Biochemist: What is the starting design, and how does it sit on its target?

Structural biologist: It is a minibinder that lays its β-sheet and a neighbouring loop against a bacterial DUF1905 domain-containing protein. Every structure and binding change here is a computer prediction, with no laboratory measurement behind it.

Biochemist: The target reads: MTFTFDARLWRWREGSWFFVTLPHDVSDEIDDATAGMTGGFGAVKVAVRVGATEWSTSIFPSKEEKSFVLPVKKAVRSAEDLHEGSTTTFQLTLV

The starting binder, our first template, reads: DEPISVYVVEDEDEDTRQALAFISYKGKKWVFNLVLKDGKRYAKVYPGPSLGLNSPEAEAKAKEREISEDPNMSVEEEVAIAVAIAKELA

Here is the predicted structure of the unmutated complex.
């Protein structure tokens, strides 16, 4: 099951962690598809593609964002020239 | 003992290894930012899951704690200490 969406990269605080927030409709579909099958924190394992770069990670529910958030590691940001505020297209596949 | 949920995201750059540990215990949640600072391992502990907010209130509530003088402590060991801290705080 693969989802395609545009999202904007935001920086968590003054640190070097970067995230995107999944659109609410995508997040709701993932909740429905993974109900009762998530880890104890609600984390969902995913494979992600941006441009030519693919990697594996997990998405996490956030009450403040009312959606899942996806961490975007430095190797991906460097390979795809992503910075705070960048908007790009993500392909996310449930694992 | 009550169940504990832990999830860890690692990110390595040229100069440092960092990790986020999401911990849930007794209905409470924390985010631990596990970093190398001045040759030592630290945890910055945020009560409640507040991702996506650059909030002065959240930052003021965050507490930083040295967890090891060994800069080469493994992520697994850092997470074990973070779990112990969460159990203490709960």
């Amino acid at each position: 099951m693969t989802f395609t969406f545009d999202a904007r990269l935001w920086r968590w605080r003054e640190g070097s962690w970067f995230f995107v927030t999944l659109p609410h409709d995508v997040s709701d579909e993932i909740d429905d598809a993974t109900a009762g099958m998530t880890g104890g924190f609600g984390a969902v394992k995913v494979a992600v593609r941006v441009g030519a770069t693919e990697w594996s990670t997990s998405i996490f529910p956030s009450k403040e964002e009312k959606s899942f958030v996806l961490p975007v590691k430095k190797a991906v940001r460097s390979a795809e020239d992503l910075h705070e505020g960048s908007t790009t297209t993500f392909q996310l596949t449930l694992v | 003992d009550e169940p504990i949920s832990v999830y860890v995201v690692e990110d390595e750059d040229e100069d440092t290894r960092q990790a986020l540990a999401f911990i849930s215990y007794k209905g409470k949640k924390w985010v631990f930012n596990l970093v190398l600072k001045d040759g030592k391992r630290y945890a910055k502990v945020y009560p409640g899951p507040s991702l996506g907010l650059n909030s002065p209130e959240a930052e003021a509530k965050a507490k930083e704690r040295e967890i090891s003088e060994d800069p080469n402590m493994s992520v697994e060991e850092e997470v074990a200490i973070a779990v112990a801290i969460a159990k203490e705080l709960a």

Which residues meet?

Structural biologist: The binder's Y7, V9, L20 and F22 lie across an aromatic surface formed by the target's W12, W17, F19, F41 and F60. From the loop, binder L51 reaches target W12, F19 and V69. Binder N33 hydrogen-bonds to target W17, and binder E59 forms a salt bridge with target R13.

Biochemist: Is G52Y, in the binder's loop, a predicted gain, a loss or neutral?

Structural biologist: Neutral. The glycine only grazes target W10, W12 and E65, whereas tyrosine rests against target K63 and E64. There seems to be room for a ring, but no net reward.

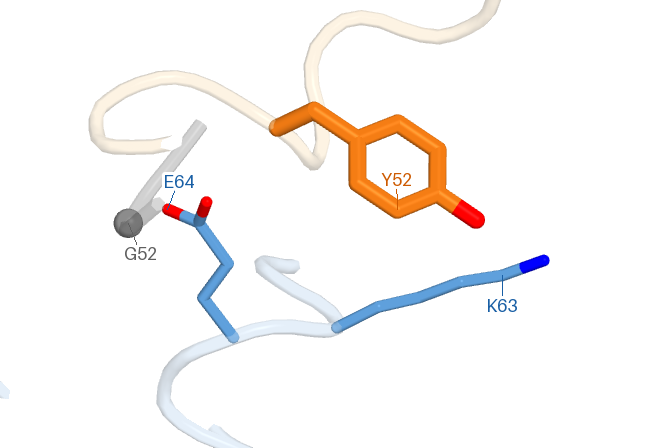
G52Y near target K63 and E64, with the old binder overlaid on the new pose, the old residue gray, the new one orange and target residues blue. Each close-up shows one of several predicted models, with close polar atoms joined by dashes; the description keeps to bonds found in a majority of the models.

Biochemist: Does I23K, in the second strand, enhance predicted affinity?

Structural biologist: No, it is greatly diminished, and the mutant cannot be placed reliably. The isoleucine hardly meets target F41, so lost contacts explain little. Strand side chains alternate direction, so it probably faces the binder's own core, where a charge would be costly.

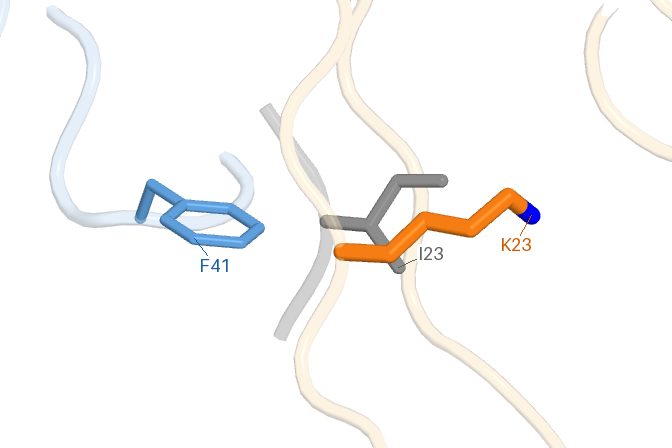
I23K, shown with target F41.

Biochemist: Is F22R, next door, expected to harm or help the complex?

Structural biologist: Harm it. The phenylalanine lies against target F41 and F60, while the arginine mutant's position is uncertain. A flexible, charged side chain is presumably a poor partner for that greasy patch.

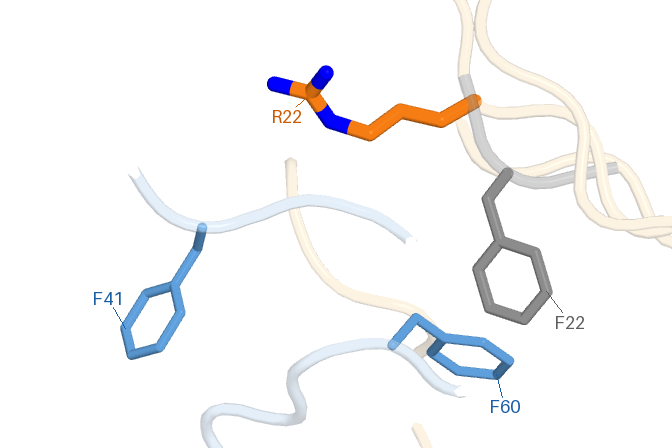
F22R beside target F41 and F60.

Biochemist: What happens to modelled affinity with V9L+L20Y, in the first and second strands?

Structural biologist: It falls, and no dependable binding arrangement emerges. In the template, V9 touches target W17 and F60, and L20 touches target W12, W17 and F19. Extra bulk or a buried hydroxyl could spoil that fit, but I cannot single out either replacement.

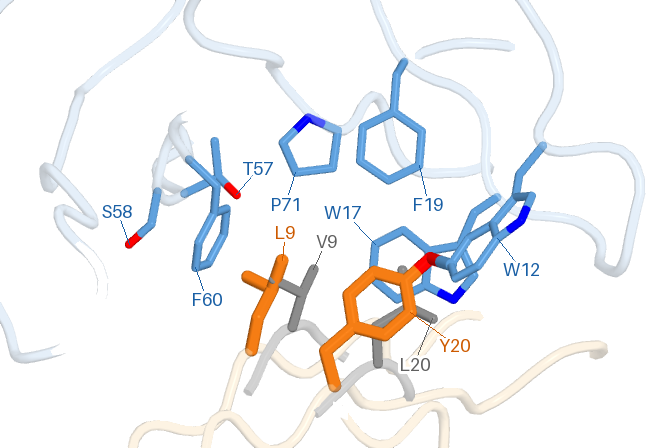
V9L+L20Y among target residues including W12, W17, F19 and F60.

Biochemist: How would you label the prediction for L53E, in the loop?

Structural biologist: A gain, so this becomes the template. The leucine leans on target E64. With glutamate, the residue makes a backbone hydrogen bond to target R13, and binder L51 also reaches target F60. The loop may settle better with a polar residue here, since the new bond does not directly use the charge.

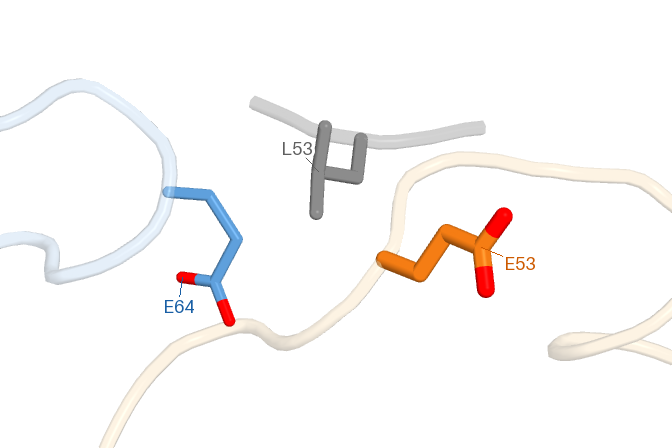
L53E, shown with target E64.

Biochemist: Does S50A+S55D, in the same loop, bind more tightly in the prediction?

Structural biologist: No, comparably. Position 50 exchanges a hydrogen bond to target E64 for a backbone one to target W12. Position 55 goes from skimming target R13 to touching target E64, bringing like charges close at no evident net cost.

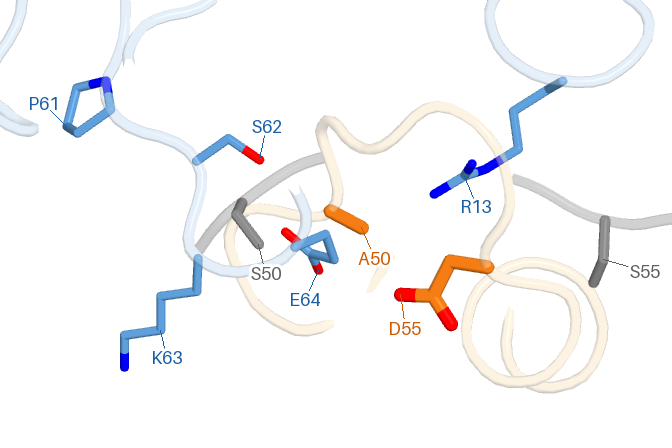
S50A+S55D near target R13 and P61 through E64.

Biochemist: Is E10N+L20F, in the first two strands, predicted to be helpful or harmful?

Structural biologist: Neither. Position 10 only brushes target W17 either way. Phenylalanine keeps the leucine's contacts with target W12 and W17 and adds F19, F60 and P71. However, binder N33 loses its hydrogen bond to target W17, and binder L51 leaves target F60, so the changes may cancel.

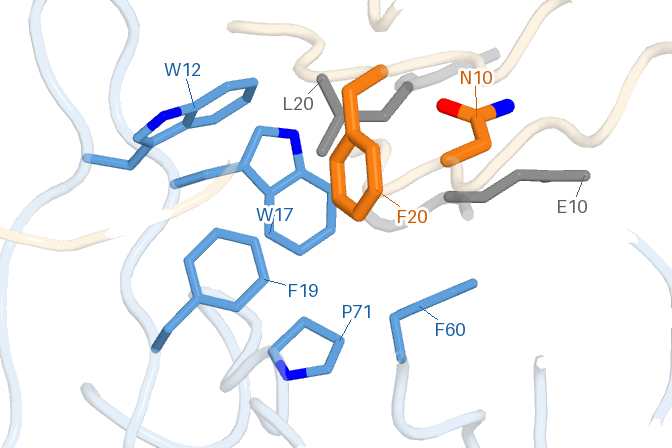
E10N+L20F with target W12, W17, F19, F60 and P71.

Biochemist: What does S55D alone do to computed affinity?

Structural biologist: It holds steady. Where serine skims target R13, aspartate again sits against target E64. Solvent may screen the repulsion.

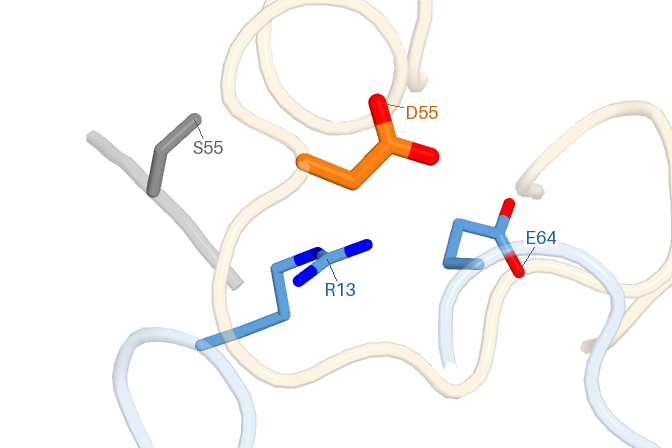
S55D near target R13 and E64, with the old binder overlaid on the new pose.

Biochemist: Is E10I+Q18N, in the first two strands, a modelled gain, a loss or neutral?

Structural biologist: Neutral. Position 10 stays marginal to target W17. The shorter amide at 18 still touches that ring and hydrogen-bonds to target S16, losing only the bond to that serine's backbone, which appears dispensable.

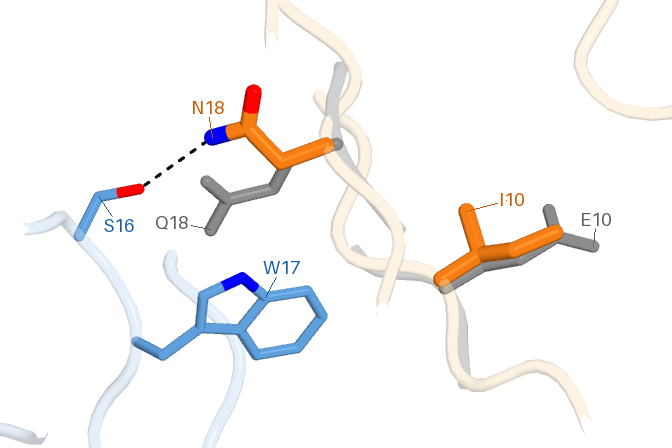
E10I+Q18N beside target S16 and W17.

Biochemist: Does A58T, in the first helix, enhance expected affinity?

Structural biologist: No, it is comparable. Alanine scarcely reaches target R13 and threonine makes no lasting contact, so little seems to be at stake.

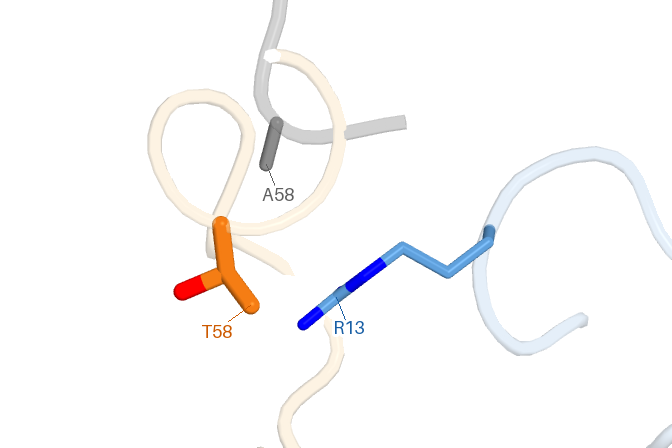
A58T, shown with target R13.

Biochemist: Would F22H+G52N, in sheet and loop, harm or help the modelled complex?

Structural biologist: Harm it greatly, leaving no trustworthy placement. In the template, F22 meets target F41 and F60, and the G52 backbone hydrogen-bonds to target E64. I suspect the smaller, more polar histidine, since arginine at 22 also hurts and tyrosine at 52 is tolerated, but neither replacement is isolated.

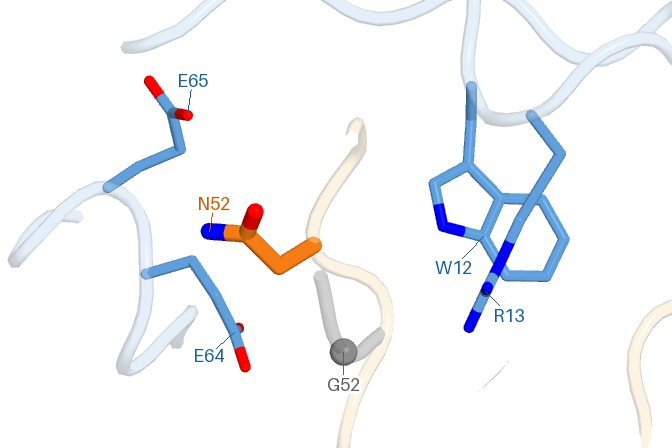
G52N near target W12, R13, E64 and E65, with the mutant overlaid on the earlier design's pose.

Biochemist: What happens to predicted affinity with D13E+G52P, in the first strand and loop?

Structural biologist: It stays level. The longer acid at 13 still touches target K74, and adds contact with S16 and a salt bridge to R77. Proline moves position 52's backbone bond from target E64 to W12 and rests on that ring. Meanwhile binder Y46 leaves target R13 and binder S50 loses its bond to target E64, perhaps offsetting the additions.

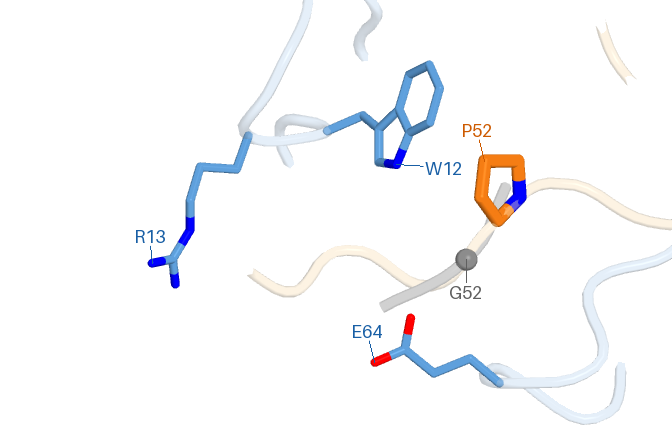
G52P with target W12, R13 and E64.

Biochemist: How do you label the prediction for P56I, in the first helix?

Structural biologist: Neutral. Neither residue keeps hold of the target. Contacts lost elsewhere, including binder S5 with target F41 and binder L51 with target F60, make no apparent difference.

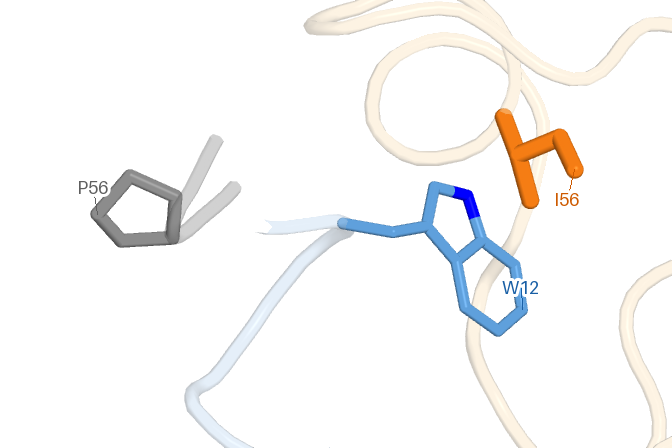
P56I and target W12, with the old binder overlaid on the new pose.

Biochemist: Does V6T+N54A, in the first strand and loop, improve computed affinity?

Structural biologist: No, it is similar. Position 6 remains at the fringe of target F41. Alanine gives up the asparagine's hydrogen bond to the target R13 backbone, which water may replace about equally well.

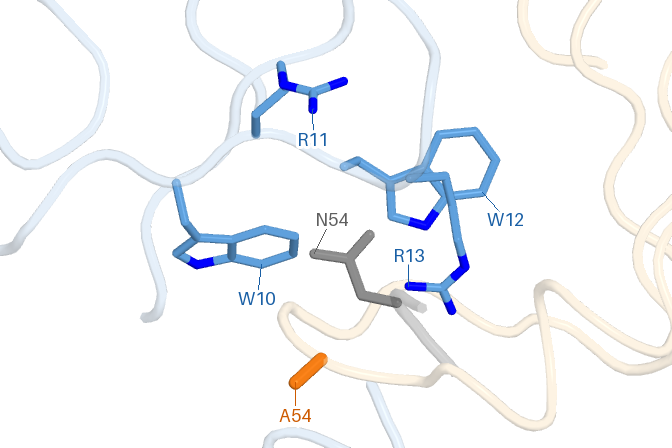
N54A beside target W10 through R13.

Biochemist: Is Q18E, in the second strand, expected to be harmful or helpful?

Structural biologist: Roughly neutral. Glutamate keeps a hydrogen bond to target S16 but loses the glutamine's bond to its backbone and the contact with target W17. This site appears to accept a charge.

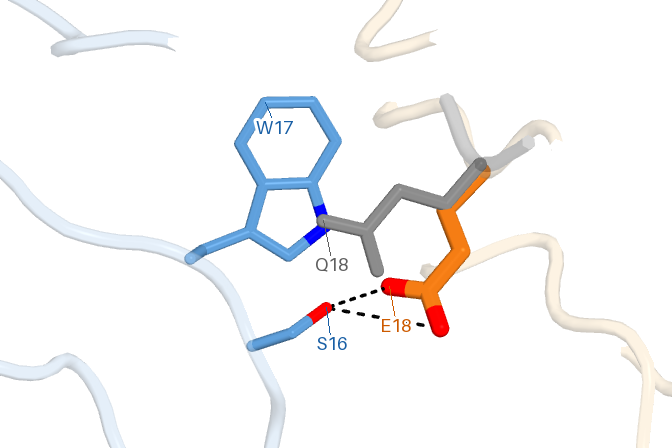
Q18E beside target S16 and W17.

Biochemist: What happens to modelled affinity with Y7D+S55D, in the first strand and loop?

Structural biologist: It rises, giving a new template. Tyrosine touches target F41, A43 and S58 and hydrogen-bonds to the last, whereas aspartate meets target F60. D55 again lies by target E64. Binder D11 gains contact with target K74, and binder D13 a hydrogen bond to target S16. Since S55D alone is neutral, Y7D is the likely driver, though the two could cooperate. Removing the bulky ring may let the strand seat better.

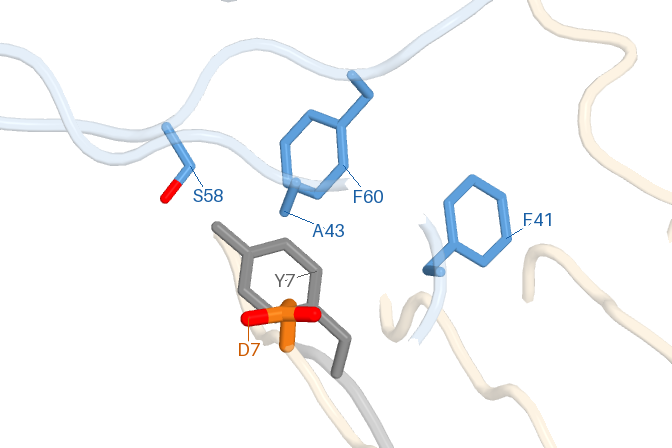
Y7D among target F41, A43, S58 and F60.

Biochemist: Is Q18S a predicted gain, a loss or neutral?

Structural biologist: Neutral. Glutamine rests on target W17, while serine only grazes it and S16, and binder D13 loses its bond to that target serine. As with asparagine and glutamate, little seems to depend on the exact polar side chain.

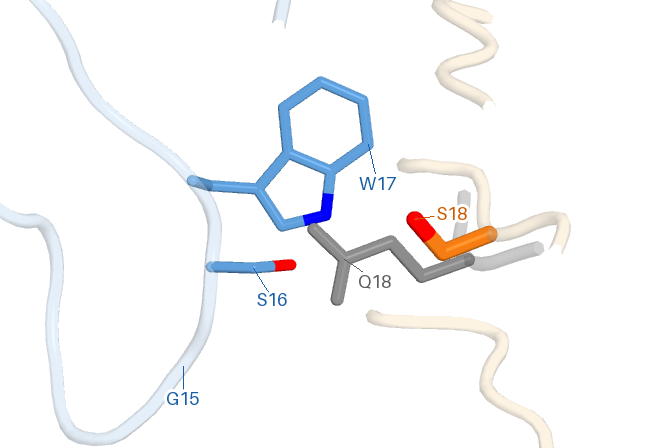
Q18S beside target G15, S16 and W17.

Biochemist: Does P3S+S50A, near the N-terminus and in the loop, enhance predicted affinity?

Structural biologist: Yes, and it becomes the template. Position 3 has no stable target contact before or after. Alanine at 50 drops the hydrogen bond to target E64 and just brushes target W12, while binder E59 loses its salt bridge to target R13. These contacts do not explain the gain, and neither replacement can take the credit alone.

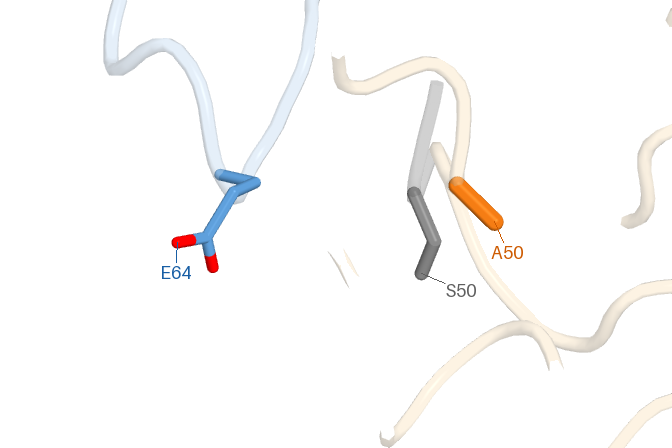
S50A, shown with target E64.

Biochemist: Which design comes out best overall?

Structural biologist: That one, carrying P3S+Y7D+S50A+L53E+S55D. It is predicted to bind far better than the start, with a confidently modelled interface.

Its sequence is: DESISVDVVEDEDEDTRQALAFISYKGKKWVFNLVLKDGKRYAKVYPGPALGENDPEAEAKAKEREISEDPNMSVEEEVAIAVAIAKELA

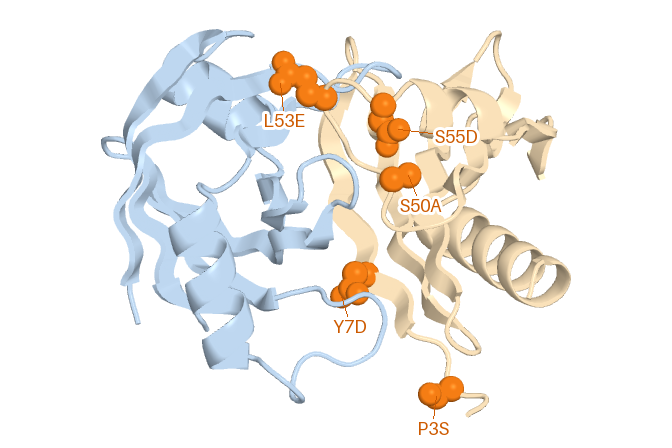
The final complex, with the target pale blue, the binder pale orange and side chains that differ from the start as orange spheres.

Biochemist: So what does this target want from a binder?

Structural biologist: The predictions favor a hydrophobic centre over its aromatic surface. Binder F22 covers target F41 and F60, V9 meets target W17, F60 and P71, and L51 meets target W12, F19 and V69. Position 20, against target W12 and W17, suits leucine and appears to tolerate phenylalanine.

Around that centre they favor polar residues: a small aspartate over tyrosine at 7, and glutamate over leucine at 53. In the final model, binder E53 forms a salt bridge with target R8, as do binder D11 with target R77 and binder K44 with target E14, while binder N33 hydrogen-bonds to target W17. Binder positions 10, 18, 55, 56 and 58 look permissive, and extra contacts alone do not assure a gain.

The predictions argue against arginine and probably histidine at 22, lysine at the apparently inward-facing 23, and combining leucine at 9 with tyrosine at 20.